# Replacements in a minibinder against a bacterial YCII-related domain-containing protein

The target is a bacterial YCII-related domain-containing protein.

Target sequence: MTTYILTYLGGNQPSDPEEAQKHFEEYRTWLTSLGDAIISPANPLKDTTVISPDGTVTPGSTSEMSGFTIIEANSQQAVIEMAKSCPFLKIGGTLEVSELMQMNTKTKEH

Starting binder sequence: NKVEELKKEIIEELVEEFSEDGKYDKEFVRKFAKLVLEELIKEMEEEGIEDEEEKLKELKEEKALLKLYFYMMMRNQ

The two are predicted to dock like this:
């Protein structure tokens, strides 16, 4: 079992409450369908701030990242298949799948 | 009844939390939340859930999911 991060980027908010309800219920169903693979179902981000190379600080997000899901699975391909059925794609969102590598590296801070 | 009272409290809590940041119209949030919670109540009745405390618990869990959905799916606009 390997740990993966599924990152949520972009997306278009539903403009109609009935479409929002439908999308919400689809997302709930999708999360439930992943079952025990879900280690952390949602990790929403708030008040994202950009720090530019010249030190400039601006509100917003360069990546449009809104959050991420942590998944444990036997392969990255399995996670890719889970991601293909995610309702976030239906609202024009983009998903990134990456392995969270477990590094056995110690820092020299202490 | 307590279920209906909690539904109304949840709707107004979501409206206050998500409309004051200017991202969503109050009427949008109110109608969206109402649709979700009314569907949950209908599903509980169809499943034969009669226990008031269980219904209140389900509503509180749905509130948490609604907040999560707002932060995850609706903050990119």
């Amino acid at each position: 079992m390997t740990t993966y991060i599924l990152t949520y980027l972009g997306g278009n908010q539903p403009s109609d409450p009935e479409e929002a309800q439908k999308h919400f219920e689809e997302y709930r169903t999708w999360l439930t369908s992943l079952g025990d693979a879900i280690i952390s179902p949602a990790n929403p981000l708030k008040d994202t701030t950009v720090i530019s190379p010249d030190g400039t600080v601006t509100p917003g997000s360069t990546s449009e990242m809104s959050g991420f899901t942590i998944i444990e699975a036997n392969s990255q391909q399995a996670v890719i298949e889970m991601a293909k059925s995610c309702p976030f794609l239906k609202i024009g969102g983009t998903l990134e799948v990456s392995e969270l590598m477990q590094m056995n590296t110690k820092t020299k801070e202490h | 009844n307590k279920v209906e009272e909690l539904k109304k409290e949840i709707i107004e809590e979501l409206v206050e939390e998500f409309s004051e940041d200017g991202k969503y119209d109050k009427e949008f949030v109110r109608k969206f939340a109402k649709l979700v919670l009314e569907e949950l109540i209908k599903e509980m009745e169809e499943e034969g859930i009669e226990d008031e405390e269980e219904k209140l618990k389900e509503l509180k869990e749905e509130k948490a999911l609604l907040k999560l959905y707002f932060y995850m799916m609706m903050r990119n606009q």

All structures and binding effects described here are computed predictions, not measurements.

## L35→M + M74→V + N76→R

With L35→M + M74→V + N76→R, the modelled interface deteriorates relative to the parent, meaning the best design so far. On binder helix 2, M35 keeps leucine's contacts with target P17, E18 and Q21. On helix 3, the shorter V74 nearly loses target Q13, and neighbouring M73 leaves target Y8. That looser packing may outweigh the hydrogen bond that R76, in the binder's tail, gains to the target's G11 backbone.

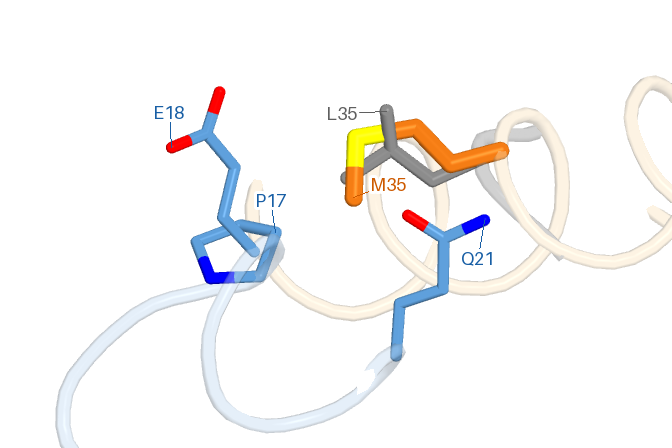
L35→M beside target P17, E18 and Q21, with the old side chain gray, the new one orange and target residues blue. Dashes in these pictures mark polar contacts in a single prediction; the description keeps to bonds found in a majority of the models.

## V36→A + A64→Q + Y69→A

The modelled interface deteriorates sharply with V36→A + A64→Q + Y69→A. The parent's Y69, on helix 3, lies against target H23 and F24 and hydrogen-bonds to H23, whereas alanine reaches only F24. Binder A36 also loses target Q21, and binder Q64 finds no steady partner. Stripping side-chain surface from both helices is the likely cost.

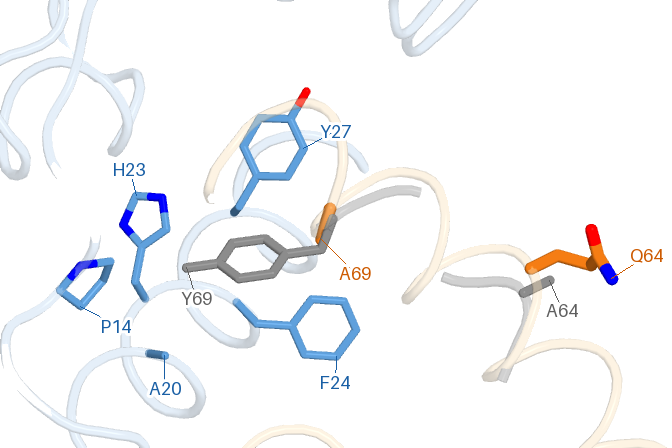
Y69→A and A64→Q, with target H23, F24 and Y27.

## F32→E + Y71→F + Q77→N

F32→E + Y71→F + Q77→N makes the modelled interface deteriorate. Binder F32 spans target P17, A20, Q21 and F24. Glutamate retains only the first two and puts a charge against their nonpolar side chains, probably a poor match. Binder F71 adds contact with target K46, while the last residue's hydrogen bond moves from target N12 to Q13.

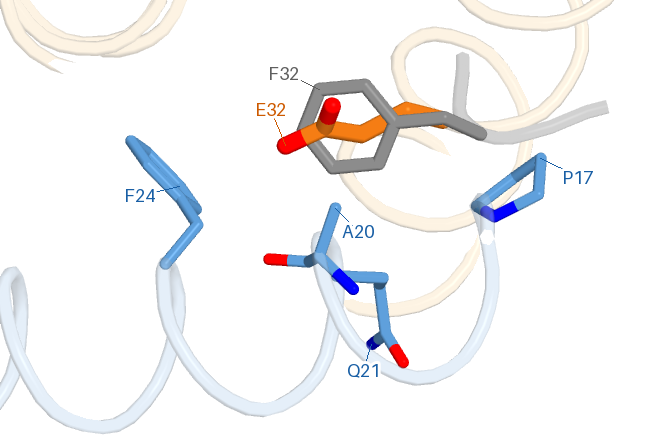
F32→E among target P17, A20, Q21 and F24.

## E43→D + L65→F + R75→E

E43→D + L65→F + R75→E leaves the modelled interface essentially unchanged, and the parent stays. Binder F65 covers target F24 and R28 as leucine does, suggesting room for either hydrophobic shape. Binder positions 43 and 75 only graze the target in this parent, which may explain why even a charge reversal at 75 is tolerated.

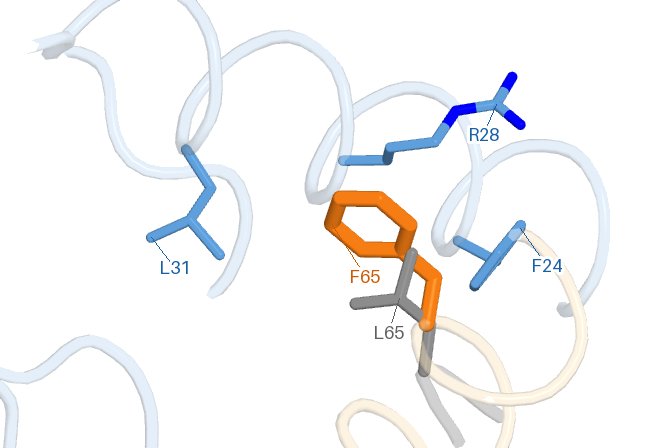
L65→F near target F24, R28 and L31.

## Y24→F + V36→L + N76→H

In the Y24→F + V36→L + N76→H variant, the modelled interface deteriorates. The binder's loop residues F24 and H76 gain packing against target Q13 and G10, respectively. Its larger L36 trades target Q21 for E25, and binder F32 and L35 both lose target P17. Extra bulk at 36 may disturb how helix 2 sits.

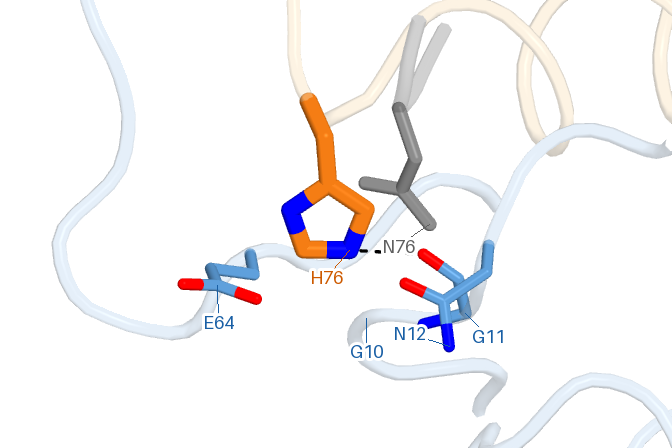
N76→H near target G10, G11 and N12, with the old binder overlaid on the new pose.

## Y24→F + V36→A + Y69→A

The modelled interface deteriorates severely under Y24→F + V36→A + Y69→A. Binder position 24 stays marginal, while A36 and A69 again give up target Q21 and H23. Both variants carrying this alanine pair suffer large setbacks, which implicates the pair without separating its members.

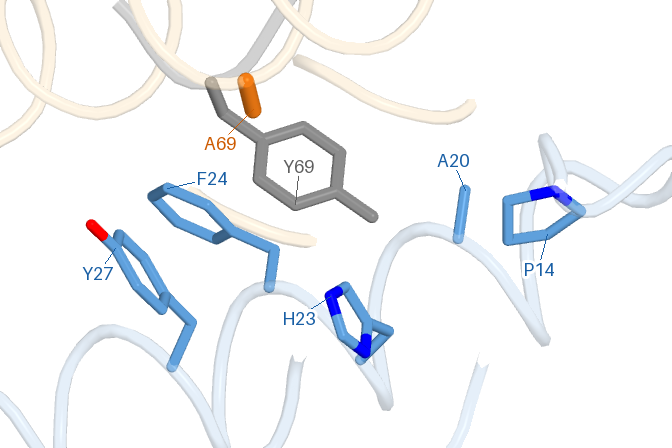
Y69→A opposite target H23, F24 and Y27.

## F28→V + L35→Q + R75→K

F28→V + L35→Q + R75→K brings a large deterioration in the modelled interface. The binder's F28 ring, on helix 2, rests along target S15, D16 and P17, but valine scarcely reaches P17. Binder Q35 keeps only target Q21, and K75 merely brushes the target's loops. Proline offers a good nonpolar surface for rings and leucines, so uncovering target P17 plausibly explains much of the loss.

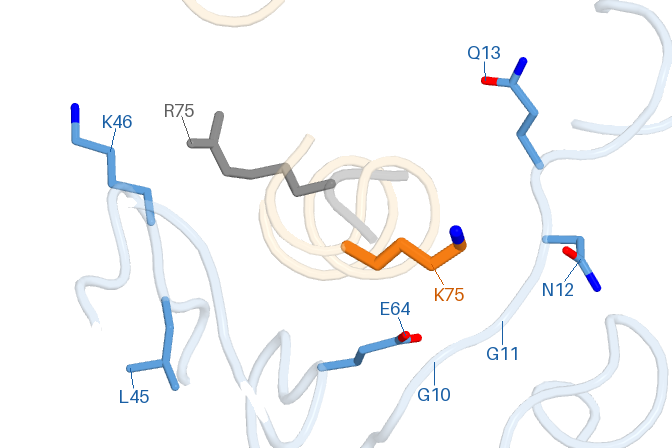
R75→K with target G10, G11, N12, Q13 and E64.

## E39→Q + A64→Q + Y71→Q

With E39→Q + A64→Q + Y71→Q, the modelled interface improves, and all three replacements enter the parent. Binder Q71 exchanges tyrosine's contact with target P44 for packing against L45, K46 and S66, plus a hydrogen bond to the L45 backbone. Binder Q64 reaches target A42 and P44, where alanine makes no steady contact, while Q39 stays peripheral.

Glutamine seems to suit this target loop because it combines reach with an amide that can pair with exposed backbone. No single replacement can take the credit, and the same Q64 finds no partner in the earlier variant with two alanines.

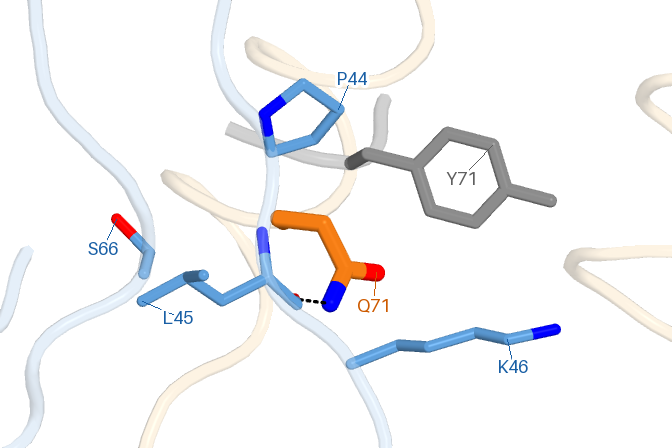
Y71→Q alongside target P44, L45, K46 and S66.

## L35→A + Y69→Q + M72→Q

Against the new parent, L35→A + Y69→Q + M72→Q makes the modelled interface deteriorate greatly. Binder A35 loses target P17 and E18, and binder Q69 loses target H23. The parent's M72 now sits among target Y8, Y27 and F88. Glutamine drops Y27 and brings a polar amide into an aromatic pocket that probably favors methionine.

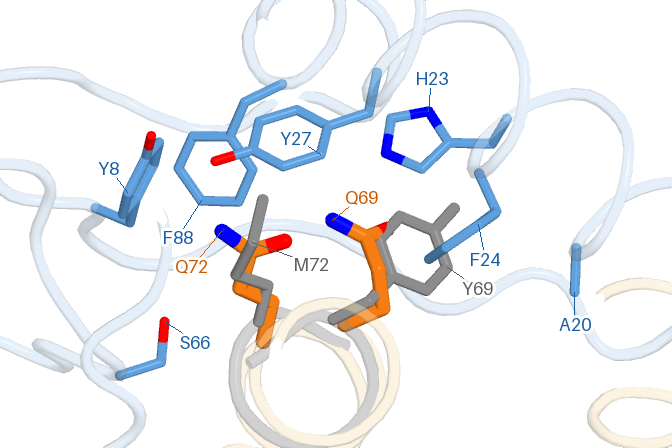
M72→Q and Y69→Q, with target Y8, H23, F24, Y27 and F88.

## F28→H + L66→G + R75→K

The modelled interface deteriorates steeply with F28→H + L66→G + R75→K. Binder H28 keeps target D16 and P17 but loses Q13. Glycine at 66 all but removes contact with target F24, and its flexibility may also destabilize helix 3. New packing of binder K75 against target G10 and G11 does not compensate.

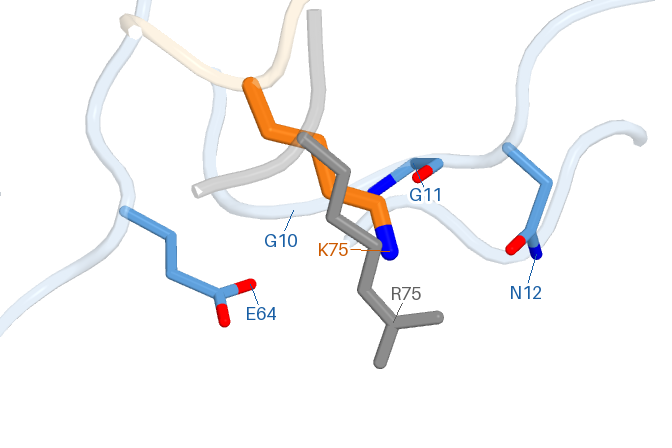
R75→K beside target G10, G11, N12 and E64.

## F28→I + E43→D + L68→Y

F28→I + E43→D + L68→Y causes a major deterioration of the modelled interface. Like valine, isoleucine at 28 hardly reaches target P17. Binder E43 forms a salt bridge with target R28 in this parent, which the shorter aspartate loses. Binder L68 fits among target Y8, Y27, A42, P44 and G67, whereas tyrosine keeps only A42 and P44, perhaps because its rigid ring fits less deeply.

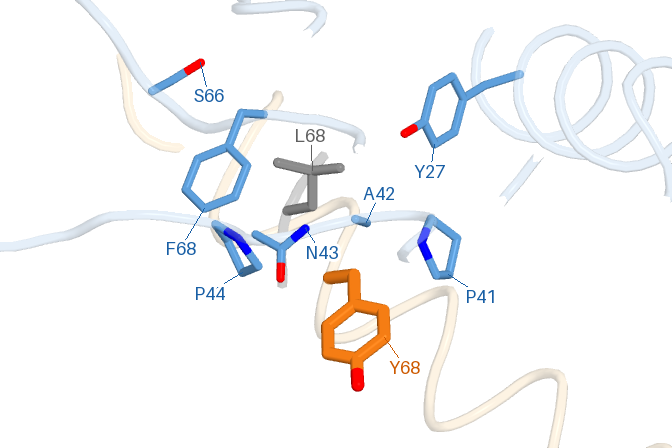
L68→Y with target Y27, A42 and P44.

## E43→Y + K67→W + M72→L

After E43→Y + K67→W + M72→L, the modelled interface deteriorates sharply. Binder Y43 gives up the salt bridge to target R28, and W67, despite its size, meets only target P44, as lysine does. Binder L72 keeps target Y8 and F88 but misses Y27, hinting that methionine's flexible, unbranched shape matters as well as its hydrophobicity.

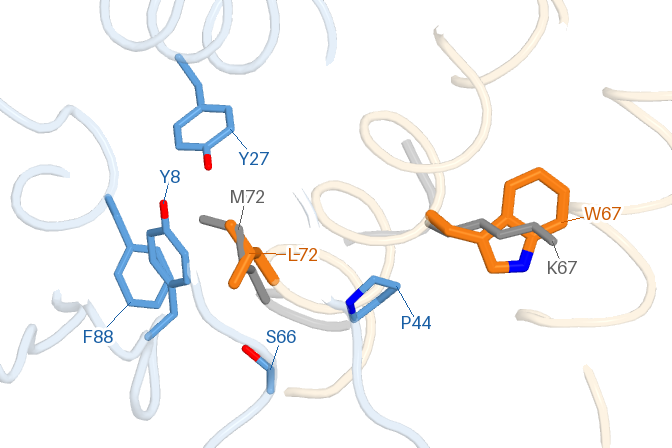
M72→L and K67→W, with target Y8, Y27, P44 and F88.

## K31→R + F32→E + M73→A

For K31→R + F32→E + M73→A, the modelled interface deteriorates heavily. Binder R31 preserves the salt bridge to target E18, but binder positions 31, 32 and 35 all lose target P17. Binder A73 also lets go of target P14. New hydrogen bonds to the target's Q21 and Q13 backbones apparently cannot replace this nonpolar packing.

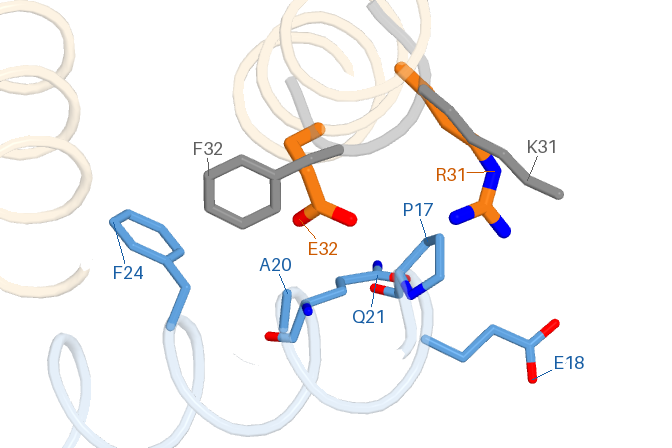
F32→E and K31→R near target P17, E18, A20 and Q21.

## V36→S + Q64→L + M72→Y

The modelled interface deteriorates greatly with V36→S + Q64→L + M72→Y. Binder S36 loses target Q21, and L64 only skims target A42 and P44. Binder Y72 keeps target F88 but trades Y8 and Y27 for G11, I91 and a hydrogen bond to the N12 backbone. The ring may be too bulky for methionine's place.

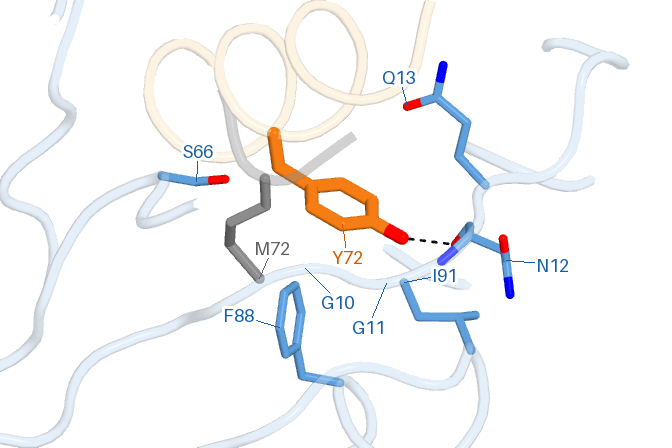
M72→Y among target G11, N12, F88 and I91.

## F28→Y + E62→V + Y69→F

The modelled interface improves with F28→Y + E62→V + Y69→F, and this variant becomes the parent. Binder Y28 retains the ring's contacts with target Q13, D16 and P17, adds A20, and hydrogen-bonds to the P14 backbone. Binder F69 loses the hydrogen bond to target H23 but still packs against H23 and F24, now with Y27 too. Binder V62 keeps target F24 while giving up a salt bridge to R28.

A reasonable reading is that a hydroxyl is useful at 28, beside exposed loop backbone, and dispensable at 69, among aromatic side chains. The three contributions are not separated.

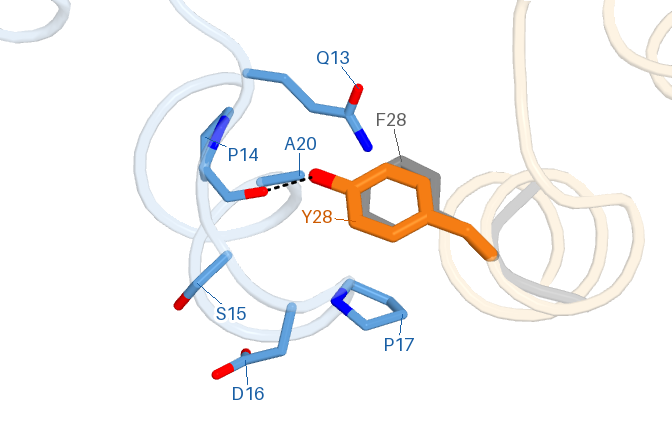
F28→Y along target Q13, P14, D16, P17 and A20.

## E43→Y + L65→W + M72→G

With E43→Y + L65→W + M72→G, the modelled interface deteriorates severely. Glycine at 72 vacates the target's Y8, Y27 and F88 pocket, and binder Y43 loses the bridge to target R28. Although binder W65 adds target P41, the whole binder shifts, and its E17 loses a salt bridge with target K46. The emptied pocket is a likely contributor, as may be tryptophan's bulk.

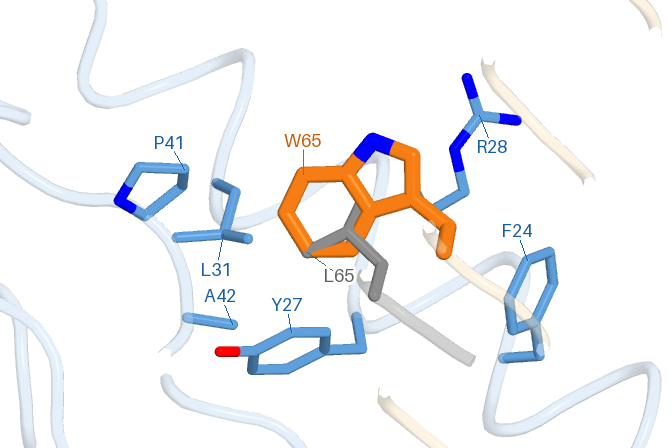
L65→W against target F24, R28, L31, P41 and A42.

## K31→Y + F69→W + R75→S

K31→Y + F69→W + R75→S makes the modelled interface deteriorate. Binder Y31 swaps the salt bridge with target E18 for a hydrogen bond. Binder W69 adds target I91, and S75 bonds to the target's G10 backbone, yet binder F32 and L35 lose target P17. The missing charge pair or displacement by the larger rings could be responsible.

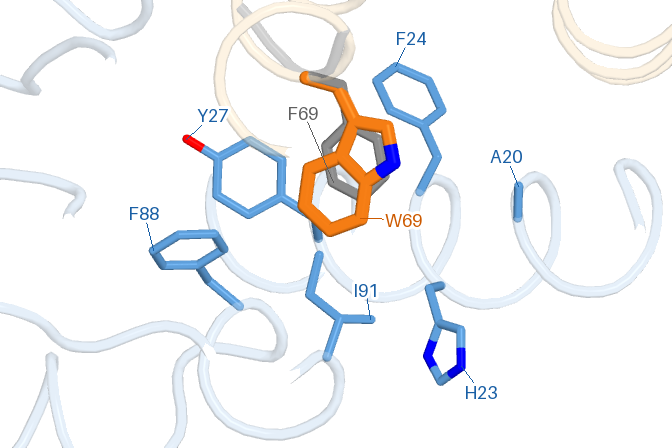
F69→W with target H23, F24, Y27 and I91.

## F32→V + K67→M + R75→N

The modelled interface holds about level with F32→V + K67→M + R75→N, so the parent is kept. Binder V32 touches only target P17 and A20, M67 stays on target P44, and N75 hydrogen-bonds to the target's G10 and E64 backbones. Either a small nonpolar residue suffices at 32, or the tail's new bonds offset the loss of the ring.

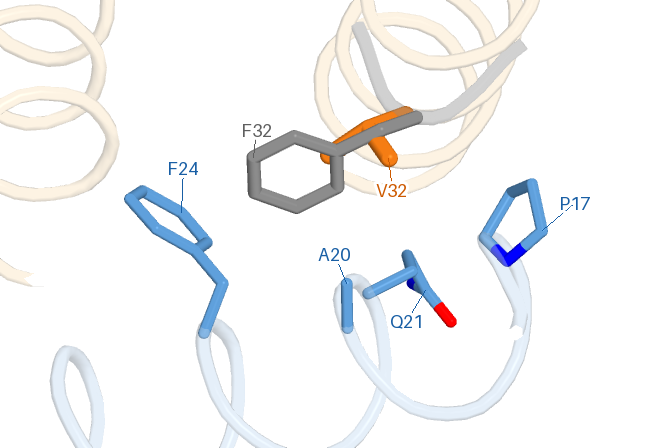
F32→V facing target P17, A20, Q21 and F24.

## F32→Q + L40→F + L66→Q

In the F32→Q + L40→F + L66→Q variant, the modelled interface deteriorates. Binder Q32 loses target F24, binder Q66 still touches it, and binder F40 gains target R28. These modest contact changes do not clearly explain the result, though burying two polar amides in place of hydrophobic side chains may be costly.

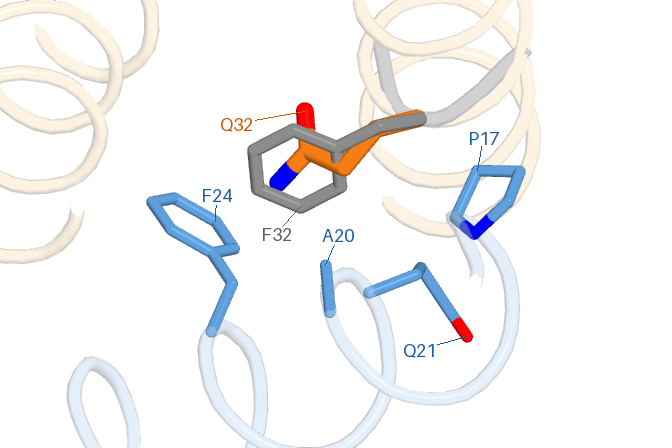
F32→Q next to target P17, A20, Q21 and F24.

## The resulting design and what the target wants

The best design combines E39→Q + A64→Q + Y71→Q with F28→Y + E62→V + Y69→F. Its modelled interface is confidently predicted and greatly improved over the start.

Final binder sequence: NKVEELKKEIIEELVEEFSEDGKYDKEYVRKFAKLVLEQLIKEMEEEGIEDEEEKLKELKEVKQLLKLFFQMMMRNQ

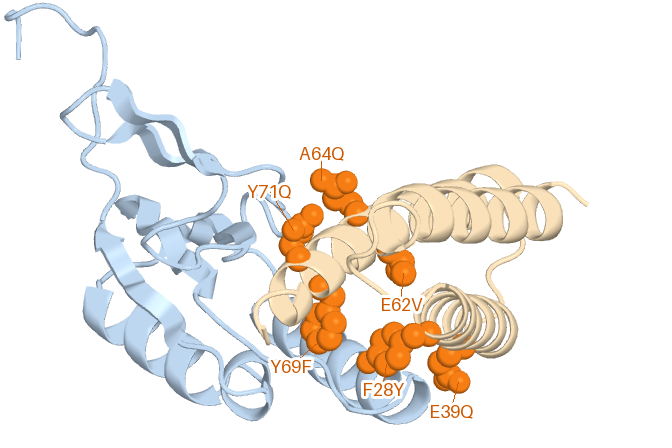
The whole final complex, with the target pale blue, the binder pale orange and side chains that differ from the start as orange spheres.

Because every variant combines replacements, preferences at single positions are inferences. On binder helix 2, the predictions favor covering target P17 through F24 with an aromatic ring at 28, preferably tyrosine, a nonpolar residue at 32, leucine at 35 and valine at 36. Lysine at 31 pairs with target E18, and glutamate at 43 with target R28.

On helix 3, they favor a hydrophobic face: V62, L65, L66 and F69 around target F24, with L68 and M72 reaching target Y8 and Y27. At its edge, glutamines at 64 and 71 suit the target loop from A42 to K46.

The predictions disfavor branched aliphatic residues at 28, glutamate or glutamine at 32, and cutting central side chains back to alanine or glycine. Larger rings at 68, 69 or 72 also accompany poorer modelled interfaces, even when they find new contacts.